Client: What is the target, and which molecules are we starting from? I have these sequences, with the antibody's two variable domains labelled VH and VL.
Target: MIIELTKENFDREVLDARIPAMVDFWAAWCGPCRMIMSIIDELSVEYEGRVKIGKLNVDENRDIAIKYEIMSIPTLKFFKEGKVVDEIVGLVSKDVLKKKLEGMIGV
Starting design: VH: EVQLQQSGAELVRAGSSVKMSCKASGYDFEDYYINWVKQRPGQGLEWIGYILPVNGRTKYNEKFKGKTTLTVDKSSSTAYMQLRSLTSEDSAVYFCARQELFDSDSALMYWGQGTTLTVSS VL: DIQMTQTTSSLSASLGDRVTISCRASQDLYYRLNWYQQKPDGTVSLLIYYASKLESGVPSRFSGSGSGTDYSLTISNLEQEDIATYFCQQLQRYRLTFGGGTKLEIK

Predicted complex (target, then binder):
């Protein structure tokens, strides 16, 4: 299940998570963001319980987007133990995303 | 209308410093990165760095670290670039440009007219 | 360390010609490539963003294409006002890099 992230829950859901997290930074007007969302939906099922998967609307949560230096969208930020450990900017294949997620889990 | 108005041409001696300005109007100055770009005569565009006015955060092209300092004055909606230890290699046109945030692939949509710097020995 | 290469530094063409300007990156850009026009008076304008999207007010004779490391700007019906230097540009990992430029002249 994809978590709707906001400034109110970001720290609890992402920074305090006991498992790795992937955050999708997006906006409604962003065509490429919609194209990657179907891939992220599939991964949220495949990695349930092993990786938290969330999305954050940059128009509604501008302060968080600036804090993490988001300059273009879509951007995926990967978190482990409260720290950013990797990022992907733009469209990528499901296989690339799976490799990143497997690396965070340690397999 | 978004406008970036740059300060006038400078003629300075080698070894000195110069500070040039970029006055913004027509938008919320604090909310957009200001980038600086160098162009030597007959050559291409070279990125110097950016500053975000709301918090003063900067990033520099490694080539320009130590050479340049980017600052802002929020009360006058003005960005500044200081160049120090000037040499003839610093003779160029310098542009400021507003970087879009999230929109238009964060492109440099609005440019100032450029400030020409000439460094004499 | 992304390098942007425009191998053609200058190009001469006739009015009405179809002109193509190439840009190659040292790494995959995932369509995050912009095109700028610099007029002879020094004025710089954004033409195209996300490899193929026309900025508002840009004539439809301009188009962008490409993927991966190879991108192109095409002018389908060259006009006198198109005399300019054209730069490609990328933004990845907080660094902006420009191609060396292609100067377009009318025969």
């Amino acid at each position: 299940m994809i978590i709707e992230l906001t400034k109110e829950n970001f720290d609890r859901e992402v920074l305090d998570a006991r498992i790795p997290a992937m955050v999708d930074f997006w906006a409604a007007w962003c065509g490429p963001c919609r194209m990657i969302m179907s891939i992220i939906d599939e991964l949220s099922v495949e990695y349930e319980g092993r990786v938290k998967i969330g999305k954050l609307n940059v128009d509604e949560n501008r302060d968080i987007a600036i804090k993490y230096e988001i300059m273009s969208i879509p951007t995926l930020k990967f978190f482990k133990e409260g720290k950013v450990v990797d990022e992907i900017v733009g469209l990528v294949s499901k296989d690339v995303l799976k490799k990143k997620l497997e690396g965070m889990i340690g397999v | 209308e978004v406008q970036l108005q740059q300060s006038g041409a400078e003629l300075v001696r080698a070894g000195s410093s110069v500070k040039m300005s970029c006055k913004a109007s027509g938008y919320d100055f604090e909310d957009y990165y200001i980038n600086w770009v160098k162009q030597r005569p007959g050559q291409g565009l070279e990125w110097i760095g950016y500053i975000l006015p709301v918090n003063g955060r900067t990033k520099y092209n490694e080539k320009f670290k130590g050479k340049t300092t980017l600052t802002v004055d929020k009360s006058s909606s003005t960005a500044y670039m200081q160049l120090r230890s000037l040499t003839s290699e610093d003779s160029a046109v310098y542009f400021c440009a507003r970087q879009e945030l999230f929109d238009s692939d964060s492109a440099l949509m609005y440019w100032g007219q450029g400030t020409t710097l000439t460094v004499s020995s | 360390d992304i390098q942007m290469t425009q191998t053609t530094s200058s190009l001469s063409a006739s009015l009405g010609d179809r002109v193509t300007i190439s840009c190659r990156a040292s790494q995959d850009l995932y369509y995050r490539l912009n095109w700028y026009q610099q007029k002879p008076d020094g004025t710089v304008s954004l033409l195209i963003y996300y490899a193929s999207k026309l900025e508002s007010g840009v004539p439809s004779r301009f188009s962008g294409s490409g993927s991966g490391t190879d991108y192109s700007l095409t002018i389908s019906n060259l006009e006198q006002e198109d005399i300019a230097t054209y730069f490609c540009q990328q933004l990845q990992r907080y660094r902006l890099t420009f191609g060396g430029g292609t100067k377009l002249e009318i025969k």

Consultant: The target is bacterial thioredoxin, a small redox protein whose Cys-Gly-Pro-Cys motif reduces disulfide bonds in other proteins. Residues are numbered sequentially along each chain, so antibody positions may differ from standard schemes.

Client: What does the binding site look like?

Consultant: It is mostly greasy, with charges around it. Target Trp29, Pro32, Val58, Ala65, Ile70, Met71, Val89 and Val92 offer nonpolar surface, while Arg62, Glu69 and Lys77 offer charge. In the starting model, VH Phe102 fills the pocket of Trp29, Val58, Ala65 and Ile70, and VH Tyr33 and Tyr50 cover Met71. No assay stands behind any of this: the structures are computed, and so is every effect on binding.

Client: Is VL Arg32Leu, in CDR-L1, a downgrade from the running best, which for now is the starting design?

Consultant: Yes, a predicted downgrade. Arg32 lies against target Val89. The model finds no reliable position for Leu32, so the contacts don't explain the loss. The starting design stays.

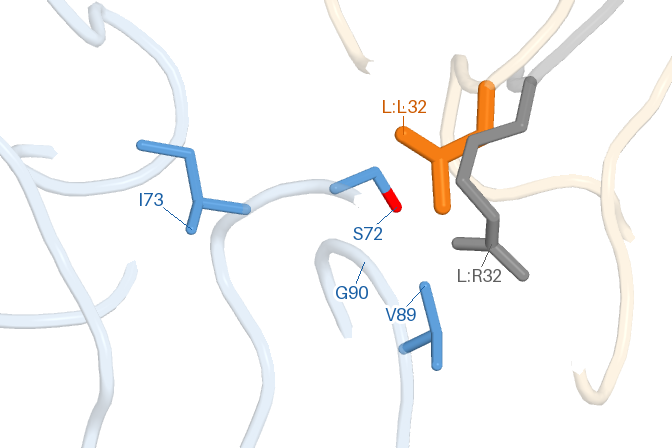
VL Arg32Leu, with the old side chain in gray, the new one in orange and target residues Ser72, Ile73, Val89 and Gly90 in blue. Throughout, dashed lines are the polar contacts of just the one model drawn; the text follows the consensus of the predictions, so the two can differ.

Client: Is binding worse or better with VH Arg57Asn + Leu101Arg + Ser106Ala, one mutation in CDR-H2 and two in CDR-H3?

Consultant: Worse, by prediction. Arg57 pairs with target Glu69 in a salt bridge, Leu101 lightly touches Arg62 and Ile70, and Ser106 hydrogen-bonds to the backbone of Met71. None of the replacements is placed reliably. Asn has no charge to offer Glu69 and Ala has no hydroxyl, which probably matters, but the three changes can't be separated. The running best is unchanged.

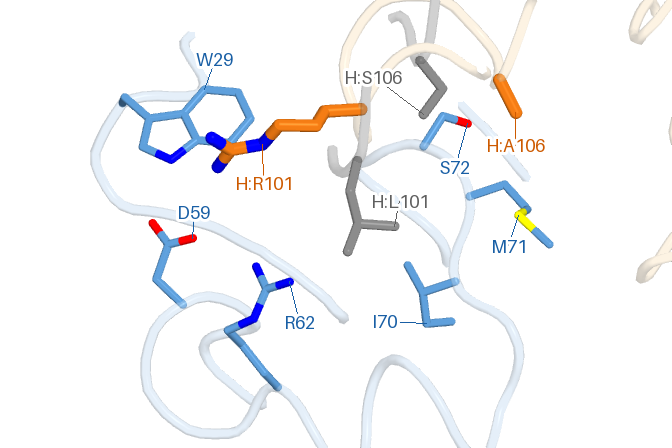
VH Leu101Arg and Ser106Ala, shown with target Trp29, Asp59, Arg62, Ile70, Met71 and Ser72.

Client: Help me understand the effect of VH Leu101Val, in CDR-H3, on how well the binder recognises the target.

Consultant: Recognition is predicted to suffer. Leu101 makes only light contact with target Arg62 and Ile70, and Val101 has no dependable placement. Val is shorter, so it may reach the surface less well. The mutation is dropped.

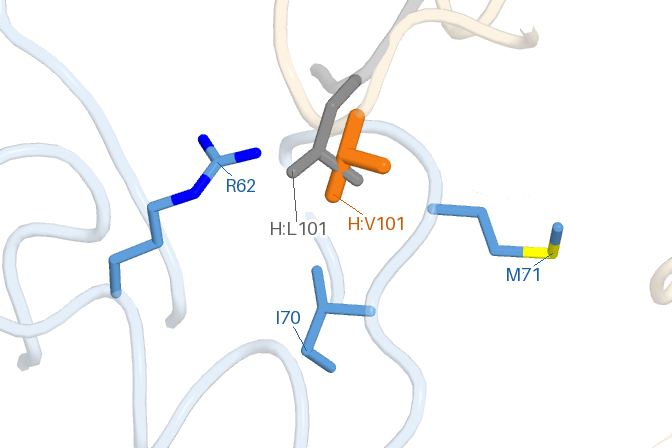
VH Leu101Val, shown with target Arg62, Ile70 and Met71.

Client: Would you expect VL Tyr94Val, in CDR-L3, to help this binder engage the target?

Consultant: No, it is expected to hinder engagement. Tyr94 rests on target Glu69 and Met71 and hydrogen-bonds to Lys77. Val94 can't be placed with confidence. It has neither ring nor hydroxyl, so it likely can't replace both roles. Tyr94 stays.

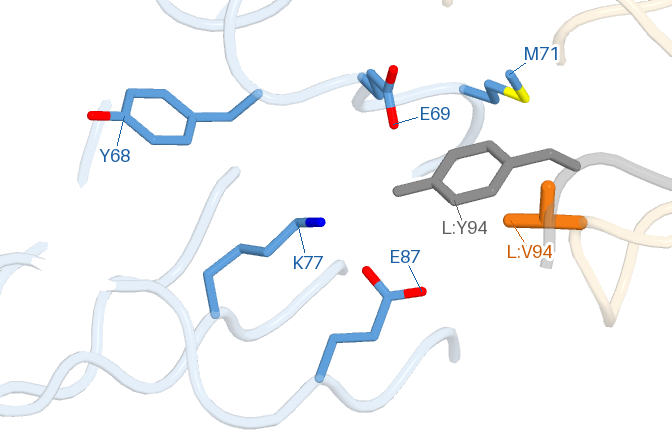
VL Tyr94Val, shown with target Tyr68, Glu69, Met71, Lys77 and Glu87.

Client: Should VH Tyr50Glu + Asn55Ala + Phe102Tyr, spread over CDR-H2 and CDR-H3, be considered a downgrade?

Consultant: Yes, a predicted downgrade. Tyr50 covers target Met71, Asn55 grazes Ile66, and Phe102 fills the greasy pocket while its backbone bonds to that of Met71. The model commits to no position for any replacement. A charged Glu is a poor match for Met71, which may contribute, though the design can't show which mutation does the harm. The running best holds.

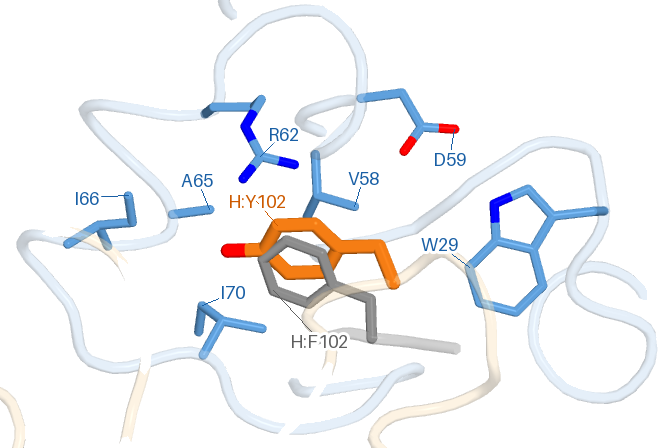
VH Phe102Tyr, shown with target Trp29, Val58, Asp59, Arg62, Ala65, Ile66 and Ile70.

Client: Is binding worse or better with VH Tyr50Trp + Arg57Tyr and VL Tyr94Leu, which touch CDR-H2 and CDR-L3?

Consultant: Worse, in the model's estimate. The originals cover Met71 (Tyr50), pair with Glu69 (Arg57), and both pack and hydrogen-bond (VL Tyr94). All three new side chains are left without a trustworthy position. Losing Arg57's positive charge opposite Glu69 is one plausible cost, but the blame is shared. Nothing is carried forward.

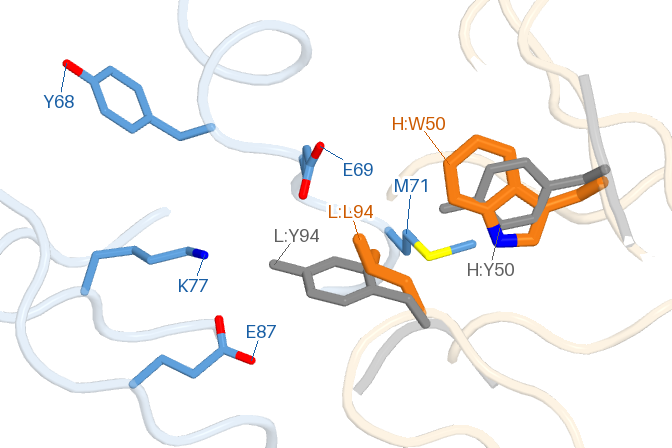
VL Tyr94Leu and VH Tyr50Trp, shown with target Tyr68, Glu69, Met71, Lys77 and Glu87.

Client: What does VL Tyr94Pro, in CDR-L3, do to recognition?

Consultant: Recognition is predicted to suffer. The contacts at stake are Tyr94's packing on target Glu69 and Met71 and its hydrogen bond to Lys77. Pro94 has no assured placement and, like Val, lacks the ring and hydroxyl that probably make Tyr useful here. Tyr94 remains.

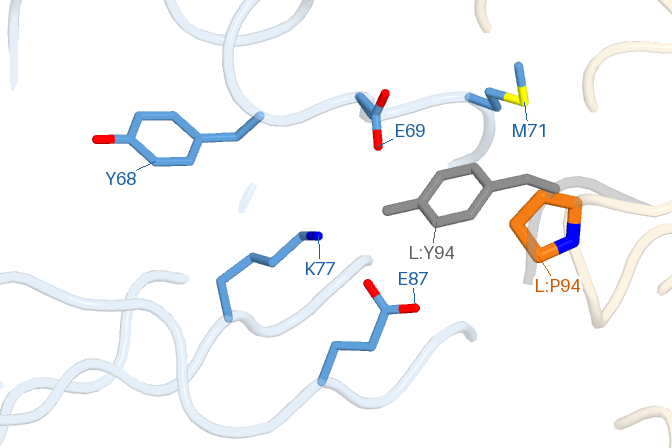
VL Tyr94Pro, laid onto the earlier design's pose, with target Tyr68, Glu69, Met71, Lys77 and Glu87.

Client: Would VL Arg32Gln, in CDR-L1, help the binder engage the target?

Consultant: No, predicted engagement is about the same. Arg32's packing on target Val89 gives way to a hydrogen bond from Gln32 to Ser72. Elsewhere, VH Phe102 loses its contact with Trp29 and VL Tyr30 its contact with Val92. The polar gain and the greasy losses may roughly cancel. Arg32 is kept.

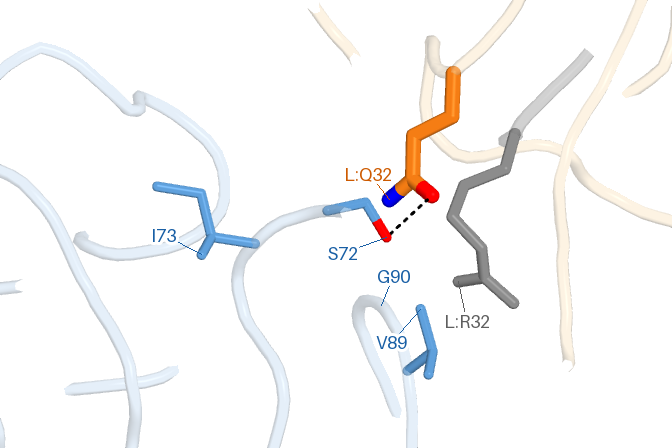
VL Arg32Gln, shown with target Ser72, Ile73, Val89 and Gly90.

Client: Is VH Asp105Ser, in CDR-H3, a downgrade from the running best?

Consultant: No, a large predicted upgrade, and it becomes the running best. Residue 105 only grazes target Ser72 before and after. The visible change is nearby: the backbone of VH Asp103 now bonds to the backbones of Met71 and Ile73, while Ser106 gives up its bond to Met71's backbone. Removing a negative charge may let the loop sit better, but that is an inference.

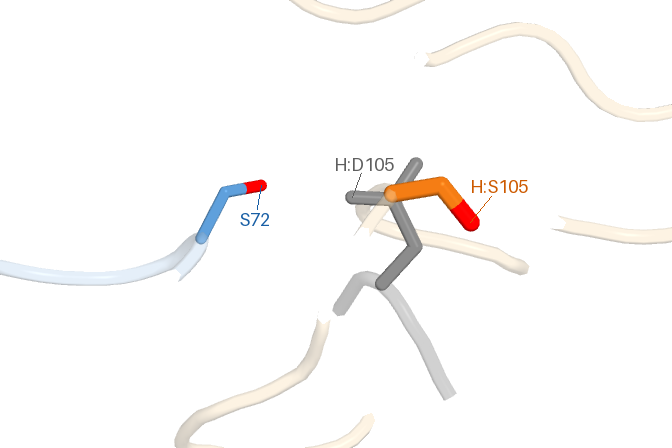
VH Asp105Ser, shown with target Ser72.

Client: With Ser105 in place, is binding worse or better with VH Asp103Tyr, in the same loop?

Consultant: Much worse, by prediction. Asp103 contributes backbone hydrogen bonds to target Met71 and Ile73, and the model can't settle Tyr103. A bulky side chain probably disturbs this close backbone pairing. Asp103 stays for now.

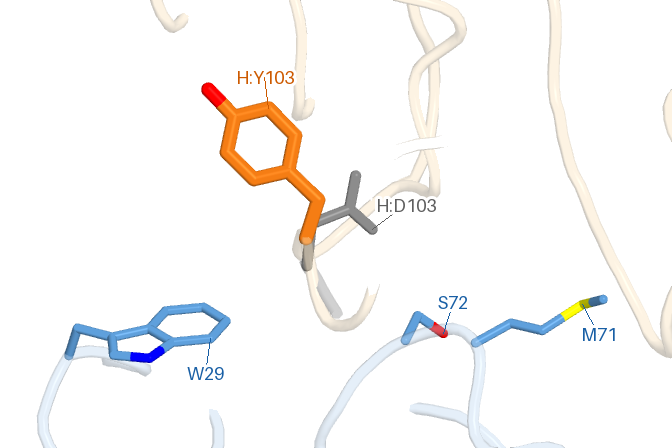
VH Asp103Tyr, shown with target Trp29, Met71 and Ser72.

Client: And the effect of VH Asp103Arg on recognition?

Consultant: Recognition is predicted to suffer badly. Arg103 packs on target Trp29, and Ser106 regains its bond to Met71's backbone, but residue 103's own backbone bonds to Met71 and Ile73 disappear. Bulk is again the likely problem, and the new contacts don't compensate. The mutation is rejected.

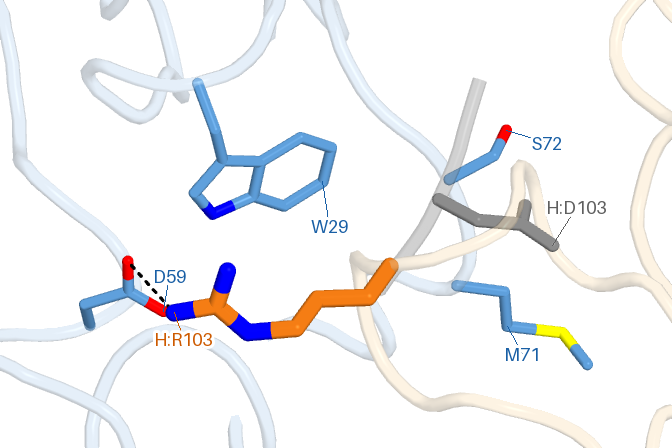
VH Asp103Arg, shown with target Trp29, Asp59, Met71 and Ser72.

Client: Would you expect VH Ser106Gly, in CDR-H3, to help?

Consultant: No, it is expected to hinder engagement strongly. In the running best, Ser106 hydrogen-bonds to target Ser72. Gly106 isn't confidently positioned, and with no side chain it can't supply that bond, a likely part of the loss. Ser106 is retained.

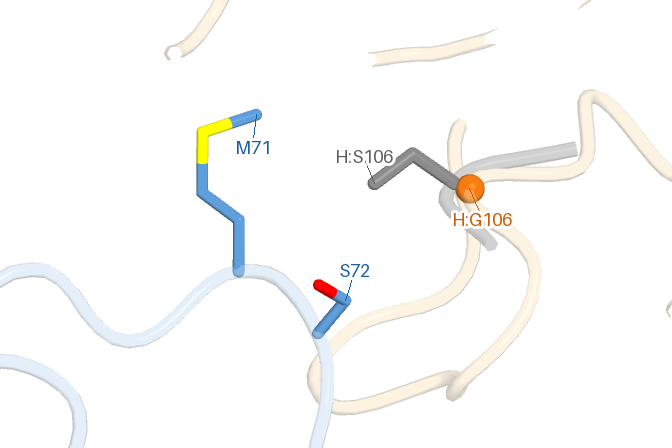
VH Ser106Gly, shown with target Met71 and Ser72.

Client: Is VH Tyr50Met + Leu101Phe + Phe102Tyr, in CDR-H2 and CDR-H3, a downgrade?

Consultant: Yes, a large predicted downgrade. Here Tyr50 covers target Met71, Leu101 packs on Ile66, and Phe102 fills the pocket of Trp29, Val58, Ala65 and Ile70. The replacements have no clear positions. Tyr102 would bring a polar hydroxyl towards a greasy pocket, a possible cost, but no single mutation can be blamed. The running best stands.

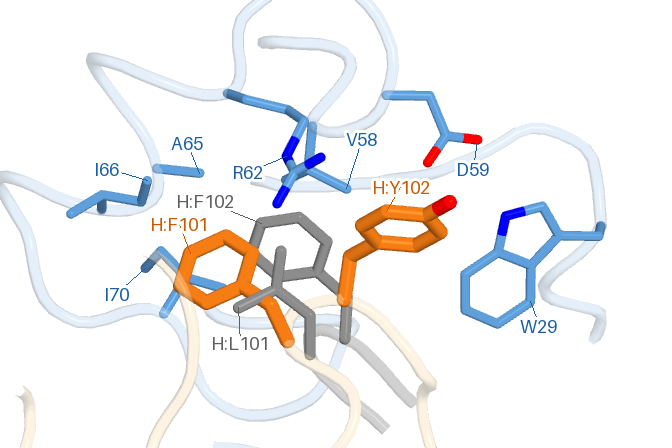
VH Phe102Tyr and Leu101Phe, shown with target Trp29, Val58, Asp59, Arg62, Ala65, Ile66 and Ile70.

Client: Is binding worse or better with VH Asp103Ser?

Consultant: Much better, by prediction, and Ser103 joins Ser105 in the running best. The backbone bonds to target Met71 and Ile73 survive. On the VL side, Leu91 loses Met71, and Tyr94 loses its packing on Glu69 and its bond to that residue's backbone. The contact list therefore doesn't explain the gain; a small, uncharged side chain may simply suit this spot better.

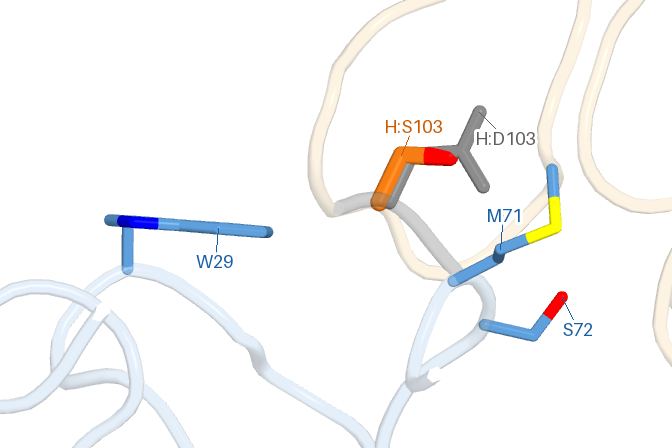
VH Asp103Ser, shown with target Trp29, Met71 and Ser72.

Client: How does VH Asp31Glu + Ser103Thr + Ser104Asp, in CDR-H1 and CDR-H3, affect recognition?

Consultant: Recognition is predicted to suffer badly. Glu31 keeps the salt bridge to target Arg62, but Thr103 keeps only the backbone bond to Ile73, and Asp104 trades Ser104's packing on Pro32 for light touches. Phe102 also loses Trp29, and Ser106 loses Ser72. Arg57 regains its salt bridge with Glu69, which isn't enough. A charge at 104 probably suits this greasy patch poorly, though the mutations aren't separated. None is kept.

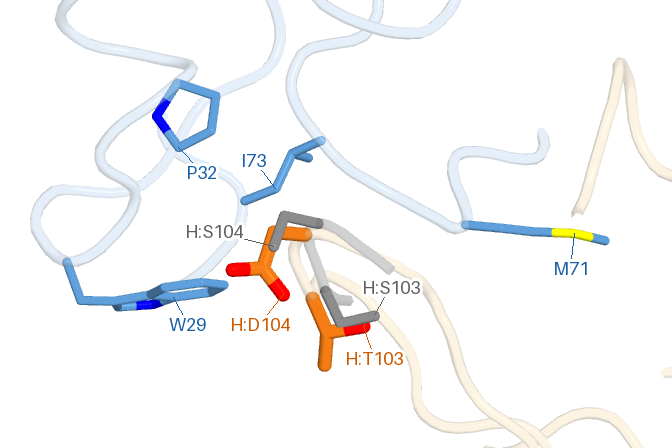
VH Ser103Thr and Ser104Asp, shown with target Trp29, Pro32, Met71 and Ile73.

Client: Would VL Gln92Leu, in CDR-L3, help engagement?

Consultant: No, it is expected to hinder it strongly. Gln92 has no steady contact with the target, and Leu92 has no reliable position, so the contacts offer no explanation. Gln92 stays.

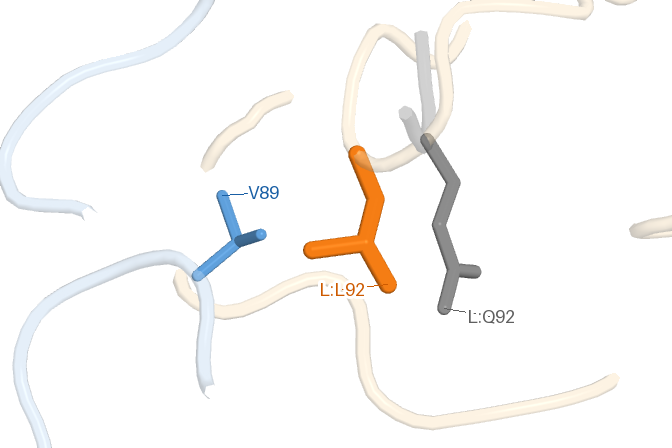
VL Gln92Leu, laid onto the earlier design's pose, with target Val89.

Client: Is VH Glu30Thr + Ser104Leu with VL Arg32Leu, in CDR-H1, CDR-H3 and CDR-L1, a downgrade?

Consultant: No, a predicted upgrade, and all three mutations enter the running best. Residue 30 has no steady contact either way. Leu104 packs on target Trp29, Cys30 and Pro32, where Ser104 reached only Pro32. Leu32 still packs on Val89 but drops Arg32's bond to that residue's backbone. VH Arg57 regains its salt bridge with Glu69, and VL Leu91 and Tyr94 recover contacts with Met71 and Glu69. Leu104's greasy fit is a likely contributor, but the credit stays shared.

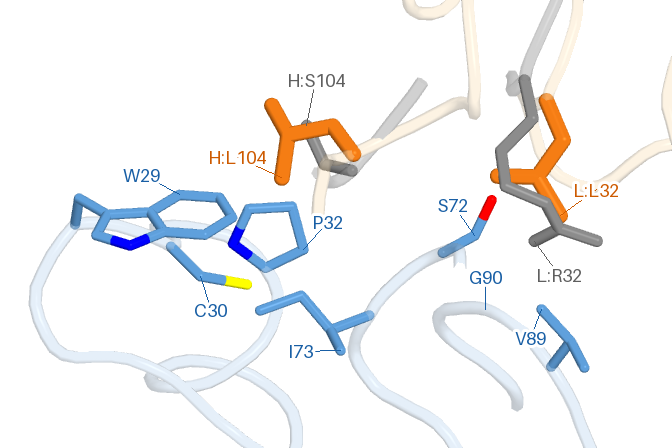
VH Ser104Leu and VL Arg32Leu, shown with target Trp29, Cys30, Pro32, Ser72, Ile73, Val89 and Gly90.

Client: Is binding worse or better with VH Leu52Tyr, in CDR-H2?

Consultant: Much worse, by prediction. Tyr52 packs on target Ile66, which Leu52 barely reaches, but Leu101 shifts from Ile66 to Met71, Leu104 loses Cys30, and Ser106 loses Ser72. The larger ring probably crowds its neighbours. Leu52 stays.

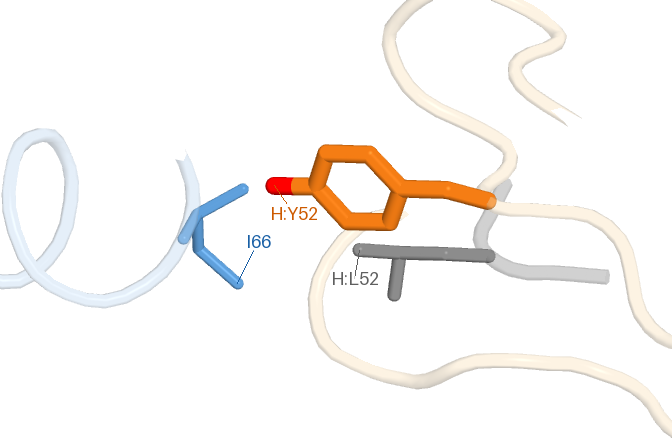
VH Leu52Tyr, shown with target Ile66.

Client: Which design is the overall best?

Consultant: The one carrying VH Glu30Thr + Asp103Ser + Ser104Leu + Asp105Ser and VL Arg32Leu. It is predicted to be far better than the start, with a confidently modelled interface.
Final design: VH: EVQLQQSGAELVRAGSSVKMSCKASGYDFTDYYINWVKQRPGQGLEWIGYILPVNGRTKYNEKFKGKTTLTVDKSSSTAYMQLRSLTSEDSAVYFCARQELFSLSSALMYWGQGTTLTVSS VL: DIQMTQTTSSLSASLGDRVTISCRASQDLYYLLNWYQQKPDGTVSLLIYYASKLESGVPSRFSGSGSGTDYSLTISNLEQEDIATYFCQQLQRYRLTFGGGTKLEIK

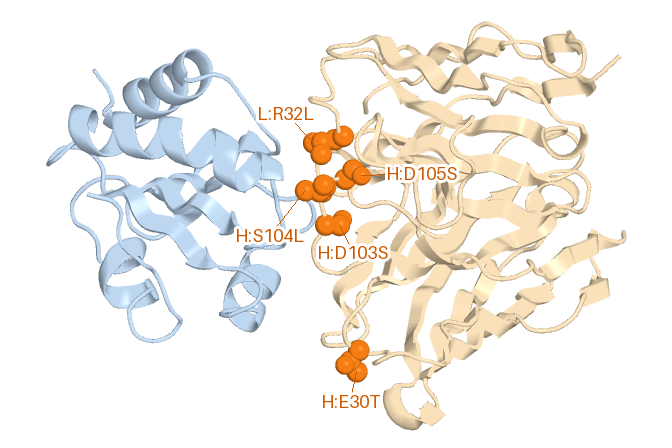
The whole final complex, with the target in pale blue, the binder in pale orange and the side chains that differ from the start as orange spheres.

Client: So what does this target want from a binder?

Consultant: The predictions favor a CDR-H3 that is greasy where it meets greasy surface and small where its backbone pairs with the target. Phe102 fills the pocket of Trp29, Val58, Ala65 and Ile70; both designs with Tyr there fare worse, though always alongside other mutations. Leu101 is preferred over Val, and Leu104 looks suited to Trp29, Cys30 and Pro32. At 103, Ser beats Asp, while Tyr and Arg do badly, so bulk is best avoided beside Met71 and Ile73. Ser also beats Asp at 105. Ser106 should keep its hydroxyl, since Gly is strongly disfavored.

Around that core, VL Tyr94 needs both ring and hydroxyl for Glu69, Met71 and Lys77; Val and Pro each fall short. VH Arg57 offers the positive charge that Glu69 calls for, and VH Tyr50 an aromatic cover for Met71, though both were replaced only in combinations. VH Asp31 supplies a negative charge to Arg62. VH Leu52 and VL Gln92 are best left alone, even though they touch little. VL position 32 depends on context: Leu looks worse in the starting design, yet belongs to a later combination that looks better.